A nanobody against a BlaI/MecI/CopY family regulator

The surface covered by this nanobody is a stretch of beta strands, with neighbouring loops and helices, on a BlaI/MecI/CopY family transcriptional regulator from Actinomycetes. It offers exposed backbone, small hydrophobic side chains and scattered charges.

Target sequence: MFGLGERESAIMDVLWTAERPMKVREVLDSLEGRRLAYTTVMTILDNLHRKEWVQRAMGGLAYRYVPAFSREEAAARALRQVLQASGDPDGALLYFAESATDRESELLRAALGKKQRRS

Starting nanobody: QVQLVESGGGLVQAGGSLKVSCAASGRTLSKLFMAWFRQAPGKEREFVSGISRSRYRFYADSVKGRFTISRDNTKNTVSLQMDSLKPEDTAVYYCAAQVTPTTLSEDEKAFAYWGQGTQVTVSS

The two are predicted to dock like this:
Amino acid sequence: MFGLGERESAIMDVLWTAERPMKVREVLDSLEGRRLAYTTVMTILDNLHRKEWVQRAMGGLAYRYVPAFSREEAAARALRQVLQASGDPDGALLYFAESATDRESELLRAALGKKQRRS
Amino acid sequence: QVQLVESGGGLVQAGGSLKVSCAASGRTLSKLFMAWFRQAPGKEREFVSGISRSRYRFYADSVKGRFTISRDNTKNTVSLQMDSLKPEDTAVYYCAAQVTPTTLSEDEKAFAYWGQGTQVTVSS
């Protein structure tokens, strides 16, 4: 999901669902269906931090982690990366817009209307 | 150049509520770790509350459950709602911003931009 590995995605989902800063132990405890060691979760969180997917803060004697981006912002970043990698971002965007579903068109019109009123 | 301006301070009776706000000019706050610090007479400035760019909230133990931090990126403001106020909450409250934070810090030395402060006085 979003160019992350399976374990990284699971941990990001825990963080987004919790909507609060979490210590390594709390993240581990939220991964009930997966038997991971504490040090494995800590290593994955460190990798996510190095990738700038999470921020961390010292709380007492241990770090707490928060997502650097909302779930929606992460999805938008992934879409933008696909466009930039296409070799013709403007053309790809135009083709997507021309082939958009009725639902996608409705959402895009609403979002662009807001942007125009704000500019 | 960033300027942070606090407002909303004042005098309130113990048990009351007050909201302080921080507005920025010169830069968008949306990507910054924003925080409130306070300094009572004769004491060191202390961290009160912070809010990450993704709206995850941090609180000092002394204010948990009584204070609520929020941000409004449309208005480029950060606010602190203070409920159940005690005389011990009397202080100058400062808005502060931490730039480029991969590791968020509650240490005042990590904050690059500061407001001038707003006085909050809680009478018994």

Residues are numbered sequentially along each chain, not by an antibody scheme, and every swap is in the binder. At the start, its CDR2 loop lies against target Pro21 and Val66 to Phe69, while CDR3 hydrogen-bonds along the strand carrying target Arg56. All structures and binding effects here are model predictions, and experiments might show otherwise.

Following Thr103Asp, predicted binding is enhanced. Threonine merely rests against target Arg56, whereas aspartate adds a salt bridge to it and a hydrogen bond to target His49. A carboxylate seems well suited to this basic spot, and the swap is kept.

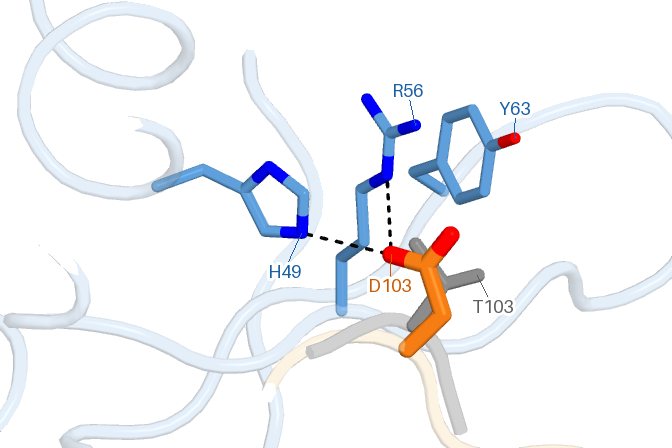
Thr103Asp, with the old side chain gray, the new one orange, and target His49, Arg56 and Tyr63 blue. Each close-up shows one of several predicted models, with close polar atoms joined by dashes; the text follows the consensus of the predictions, so the two can differ.

By the model's reckoning, the Asp103Met variant is a weaker binder than the best design so far. Methionine lies against target Arg56 and Tyr63, which apparently does not repay the lost salt bridge and hydrogen bond. Aspartate stays.

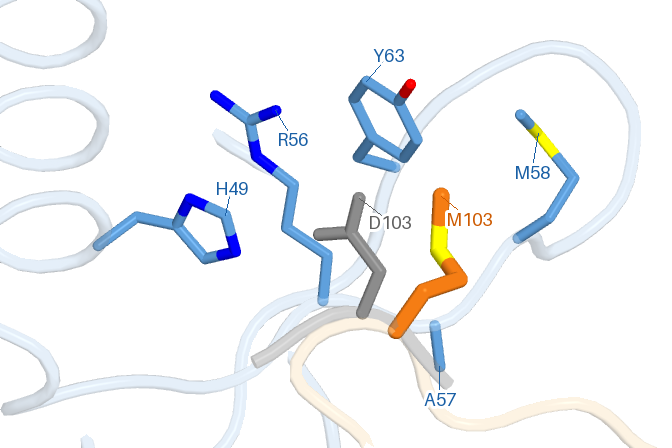
Asp103Met beside target His49, Arg56 and Tyr63.

In the predictions, Tyr56Trp/Thr102Glu appears to compromise binding severely. Tyrosine hydrogen-bonds to the backbone of target Leu15 and Trp16; tryptophan touches more surface but trades the Trp16 bond for one to target Arg20. Glu102 loses threonine's backbone bond to target Arg56 and brings a negative charge near target Glu52. Either swap could be responsible, and neither is kept.

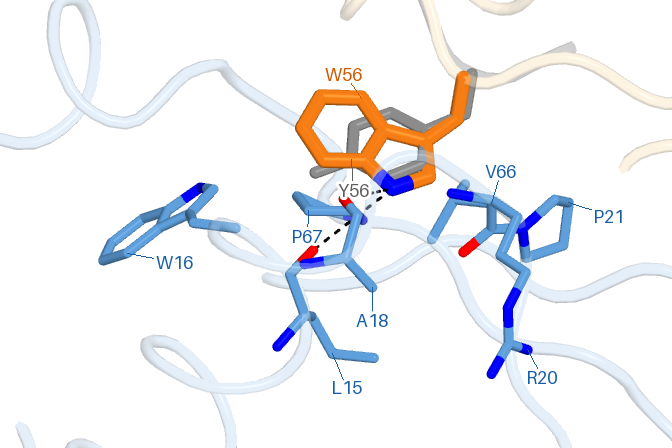
Tyr56Trp among target Leu15, Trp16, Arg20 and Pro21.

Following Phe58Tyr/Asp103Glu, modelled binding is reduced, and both are dropped. Phenylalanine covers target Pro21, Ala57 and Val66, but tyrosine touches only Pro21. Glutamate retains aspartate's contacts, suggesting that the hydroxyl fits this nonpolar patch poorly, though the longer acid may also carry a cost.

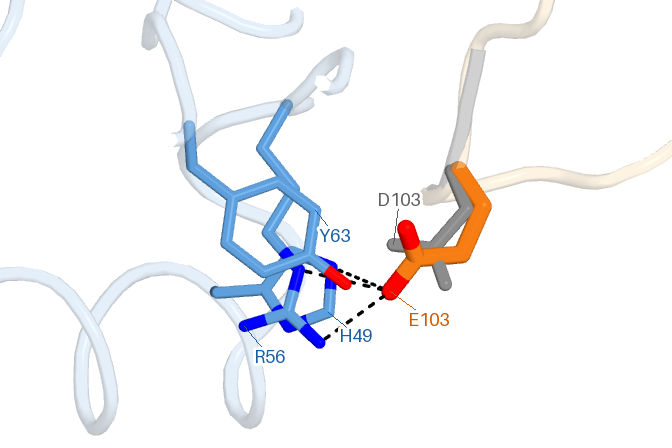
Asp103Glu beside target His49, Arg56 and Tyr63.

The model rates Ser52His/Ser54Arg/Tyr56Asp/Leu104Pro a far weaker binder, and it is set aside with no reliable bound structure. Plausibly, aspartate cannot replace the tyrosine ring, and proline, lacking an amide hydrogen, disturbs the backbone pairing of Leu104 with target Arg56.

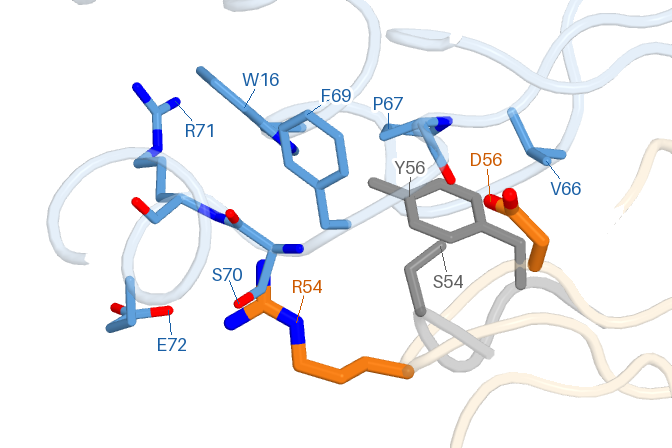
Tyr56Asp and Ser54Arg laid onto the earlier design's pose, near target Trp16, Pro67 and Phe69.

As computed, Asp103Ser appears to compromise binding. The short, neutral serine only grazes target His49 and Arg56, losing both polar links. As with methionine, the loss points to the value of the carboxylate, which stays.

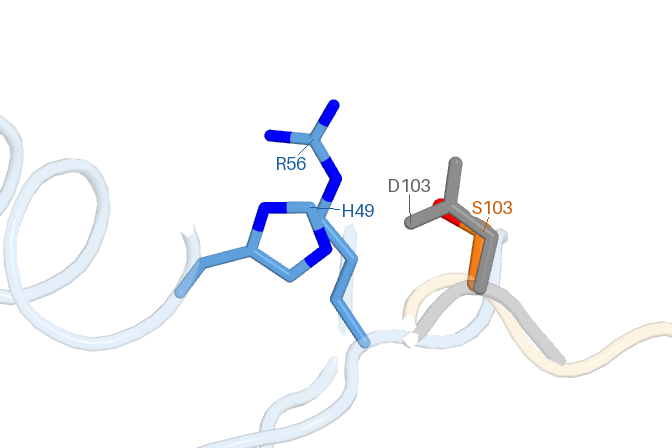
Asp103Ser beside target His49 and Arg56.

Following Tyr56Glu/Phe58Glu/Pro101Tyr/Thr102Ser, predicted binding is greatly reduced. The variant cannot be placed with confidence and is dropped. Two rings that covered target Val66 become acids, which are costly to bury, although the CDR3 swaps may contribute.

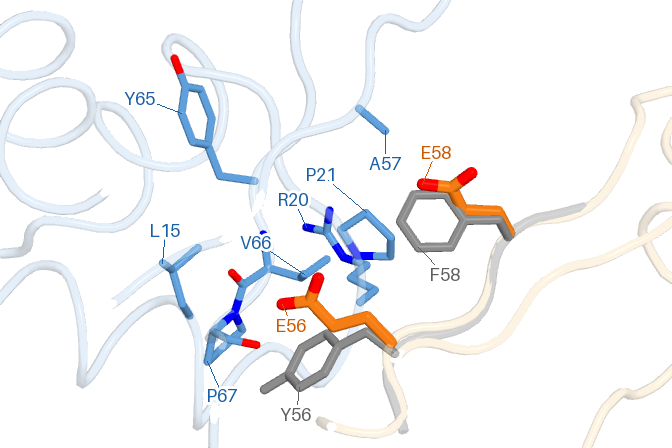
Tyr56Glu and Phe58Glu laid onto the earlier design's pose, near target Arg20, Pro21 and Val66.

By the model's reckoning, Tyr56Glu alone makes a far weaker binder, with no dependable placement. Besides its backbone bonds, tyrosine nestles against target Glu19, Arg20, Val66 and Pro67. A flexible, charged side chain presumably cannot fill that niche, and tyrosine stays.

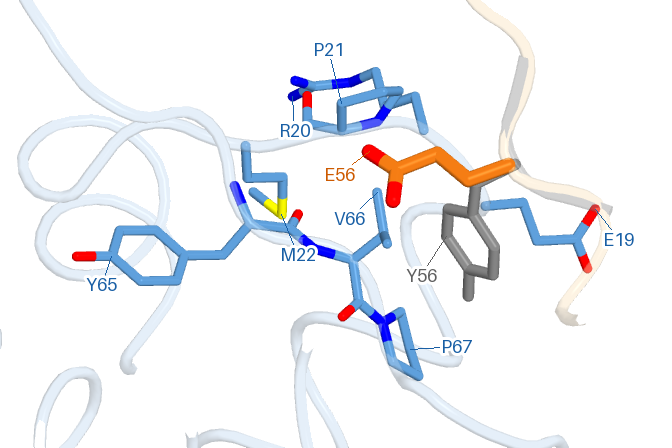
Tyr56Glu laid onto the earlier design's pose, near target Glu19, Arg20, Val66 and Pro67.

In the calculations, Ser52Tyr/Phe58Trp/Pro101Val/Asp103His appears to weaken binding greatly and is discarded. Its contacts are uncertain, but added bulk near target Val66 and removal of the acid facing target Arg56 are both possible causes.

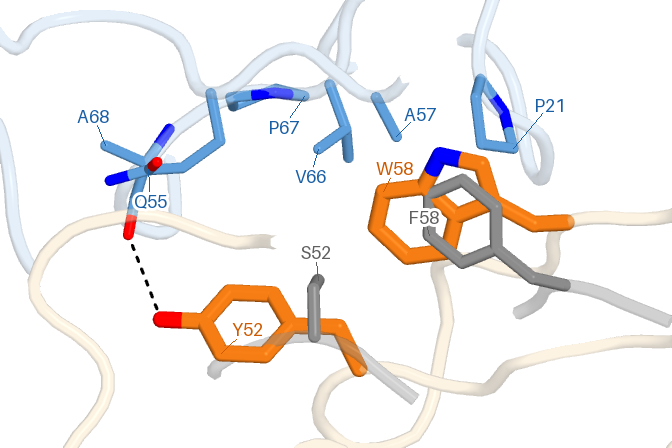
Phe58Trp and Ser52Tyr near target Pro21, Gln55 and Val66.

Following Ser52Lys/Thr102Ser, computed binding falls sharply, and the pair is dropped without a credible complex. Ser52 only brushes target Gln55 and Val66, where a long, charged lysine may not fit. The other swap trims a methyl group beside target His49 and Glu52.

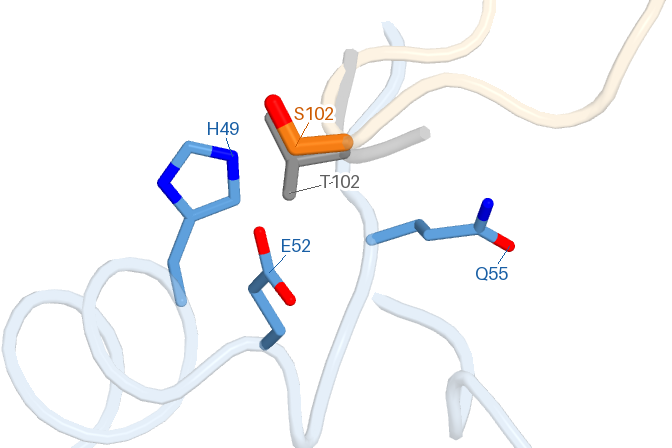
Thr102Ser beside target His49, Glu52 and Gln55.

The model rates Ser54Ile/Pro101Ser a stronger binder than the best design so far. Isoleucine gives up serine's hydrogen bond to the backbone of target Pro67 and lies against both that proline and target Phe69. Ser101 preserves the backbone bond to target Gln55. Better hydrophobic contact is a reasonable explanation, but the swaps are not tested separately. Both are carried forward.

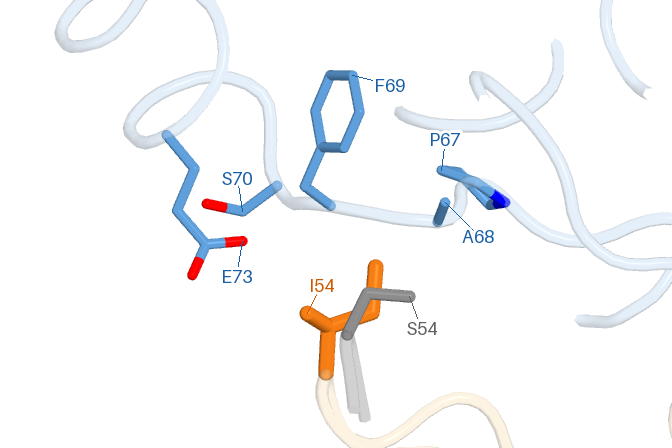
Ser54Ile beside target Pro67, Ala68 and Phe69.

As modelled, Leu32Asn/Ser52Thr/Thr100Ile/Thr102Ser appears to boost binding, and all four are kept. The contacts do not readily explain why. Asn32 and Ile100 make no lasting contact, Thr52 remains marginal, and Ser102 keeps its backbone bonds while losing touch with target Glu52. Elsewhere, Phe58 gains contact with target Arg64. Since Ser102 is tolerated here, lysine becomes the likelier cause of the earlier Ser52Lys/Thr102Ser loss.

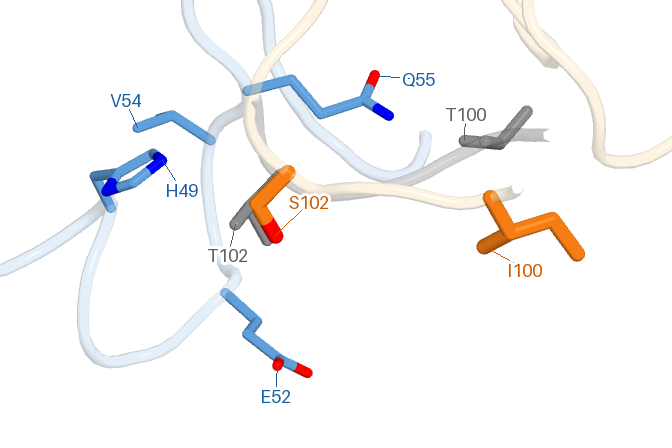
Thr102Ser and Thr100Ile near target His49, Glu52 and Gln55.

Following Tyr56Pro/Phe58Ile, predicted binding is much reduced. Proline loses the bonds to target Leu15 and Trp16, touching only Arg20 and Val66, while isoleucine reaches only target Pro21. Hydrophobic character without the reach of the aromatic rings seems insufficient, and the rings stay.

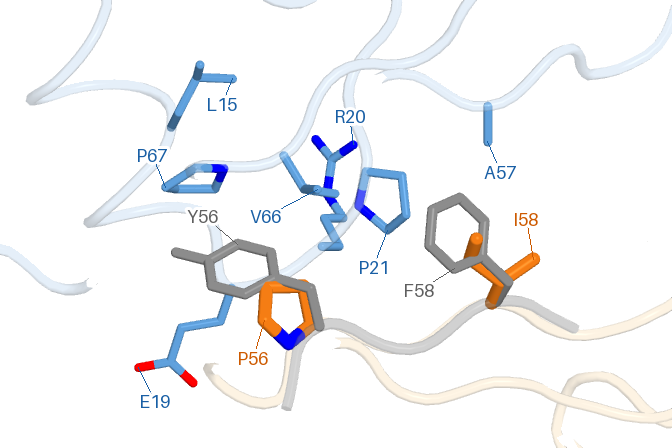
Tyr56Pro and Phe58Ile near target Arg20, Pro21 and Val66.

By the model's reckoning, Tyr56Gln/Phe58His/Ser101Thr/Asp103Ile binds far more weakly, and it is not kept. No trustworthy complex emerges. Both CDR2 rings give way to more polar groups as the partner of target Arg56 loses its charge, so the causes cannot be separated.

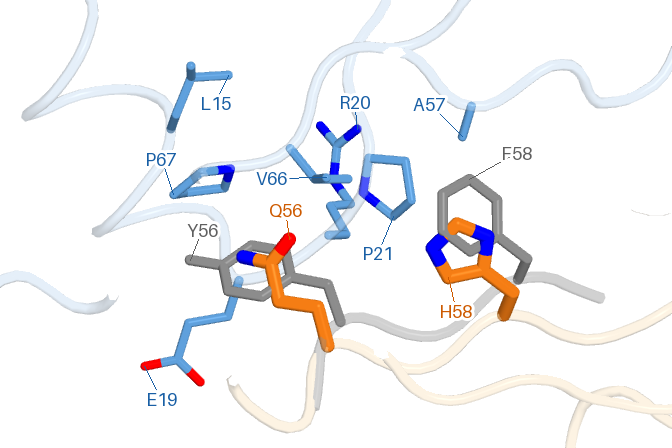
Tyr56Gln and Phe58His near target Leu15, Pro21 and Val66.

In the predictions, Arg53Asn/Tyr56Leu/Phe58Trp/Glu106Asp appears to compromise binding severely and is dropped. Asn53 keeps a bond to the backbone of target Ala68 but loses the salt bridge to target Glu73, and the shorter Asp106 loses another to target Arg64. Leucine lacks tyrosine's hydrogen bonds, while tryptophan no longer touches target Arg64 or Val66. These losses probably add up.

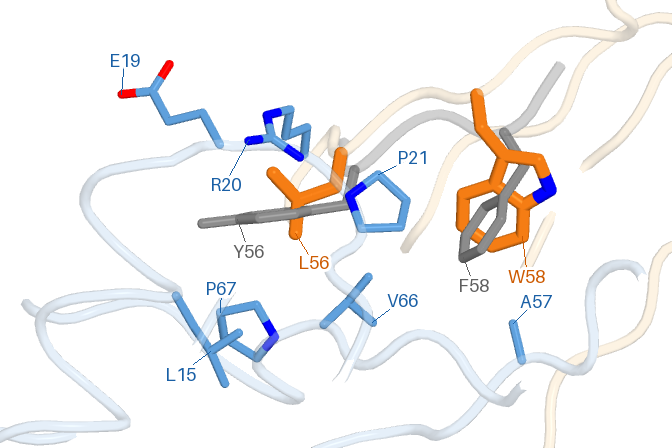
Tyr56Leu and Phe58Trp near target Glu19, Pro21, Ala57 and Val66.

Following Thr52Leu/Arg53Ile/Phe58Leu/Ser102Asp, expected binding is greatly reduced, and the variant is discarded with its placement unresolved. It removes a ring and the charge paired with target Glu73, and may put an acid near target Glu52.

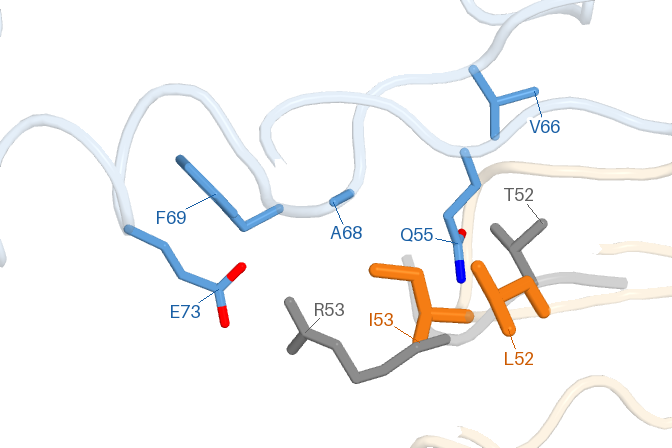
Arg53Ile and Thr52Leu laid onto the earlier design's pose, near target Gln55, Ala68 and Glu73.

The model rates Arg57Tyr/Ser102Asp/Asp103Glu/Leu104Asn a far weaker binder and cannot position it reliably, so it too is dropped. Asp102 may repel target Glu52, and polar asparagine may be a poor substitute for leucine against target Gln55 and Ala57.

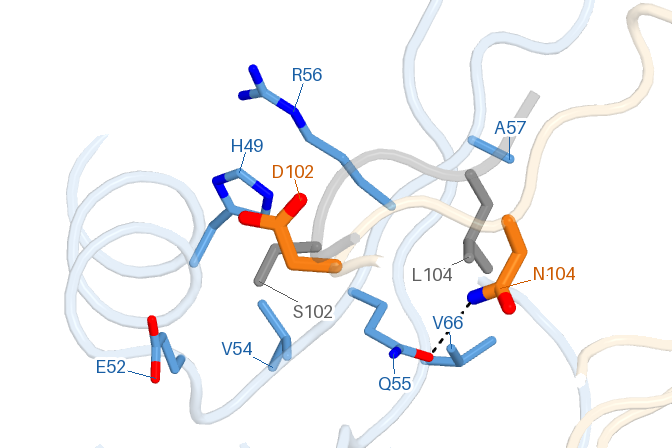
Leu104Asn and Ser102Asp near target Glu52, Gln55 and Ala57.

As computed, Thr52Ile/Phe58Pro/Ser102Gly/Ser105Val appears to weaken binding greatly and is not kept. Pro58 makes none of phenylalanine's contacts, Gly102 retains only backbone bonds, and the other two new residues hardly engage the target. The nanobody shifts, taking Ile54 off target Pro67 and Phe69 and breaking the bond from Tyr56 to target Leu15. Phe58 may therefore help seat the whole loop.

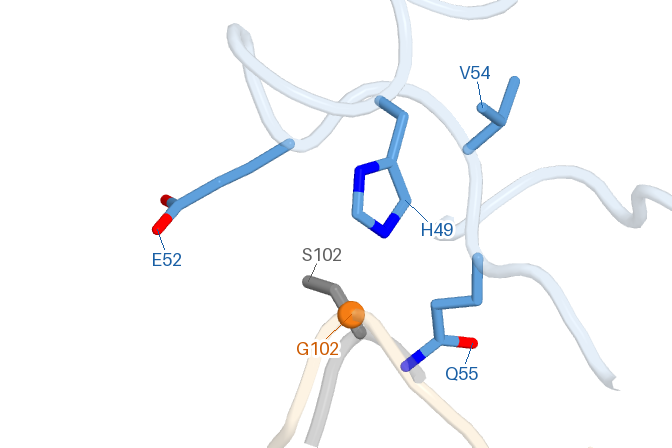
Ser102Gly beside target His49, Glu52 and Gln55.

The best design overall is Leu32Asn/Ser52Thr/Ser54Ile/Thr100Ile/Pro101Ser/Thr102Ser/Thr103Asp. It is predicted to bind far better than the start, with a confidently modelled interface.

Final sequence: QVQLVESGGGLVQAGGSLKVSCAASGRTLSKNFMAWFRQAPGKEREFVSGITRIRYRFYADSVKGRFTISRDNTKNTVSLQMDSLKPEDTAVYYCAAQVISSDLSEDEKAFAYWGQGTQVTVSS

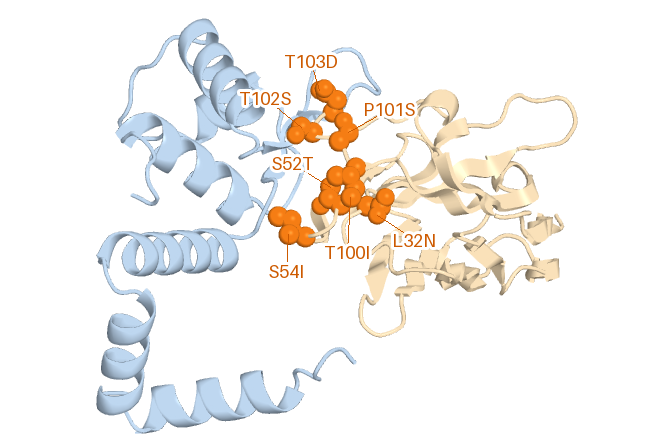
The final complex, with the target pale blue, the binder pale orange and side chains that differ from the start as orange spheres.

Against this target, the predictions favor two aromatic side chains in CDR2: Tyr56, which combines packing with hydrogen bonds to target backbone, and Phe58, on the patch formed by target Pro21, Ala57 and Val66. Every variant replacing either fares worse, even with another aromatic residue, though only Tyr56Glu is tested alone. Beside them, Arg53 pairs with target Glu73, and a hydrophobic Ile54 suits target Pro67 and Phe69.

In CDR3, the clearest preference is for aspartate at 103, facing target His49 and Arg56. Around it, the favored designs keep backbone hydrogen bonds from positions 101, 102 and 104, with serine or threonine at 102 and leucine at 104, while Glu106 can reach target Arg64. The predictions argue against an acid at 56 or a neutral residue at 103 and, on the weaker evidence of combined swaps, against large side chains at 52 and acids at 102.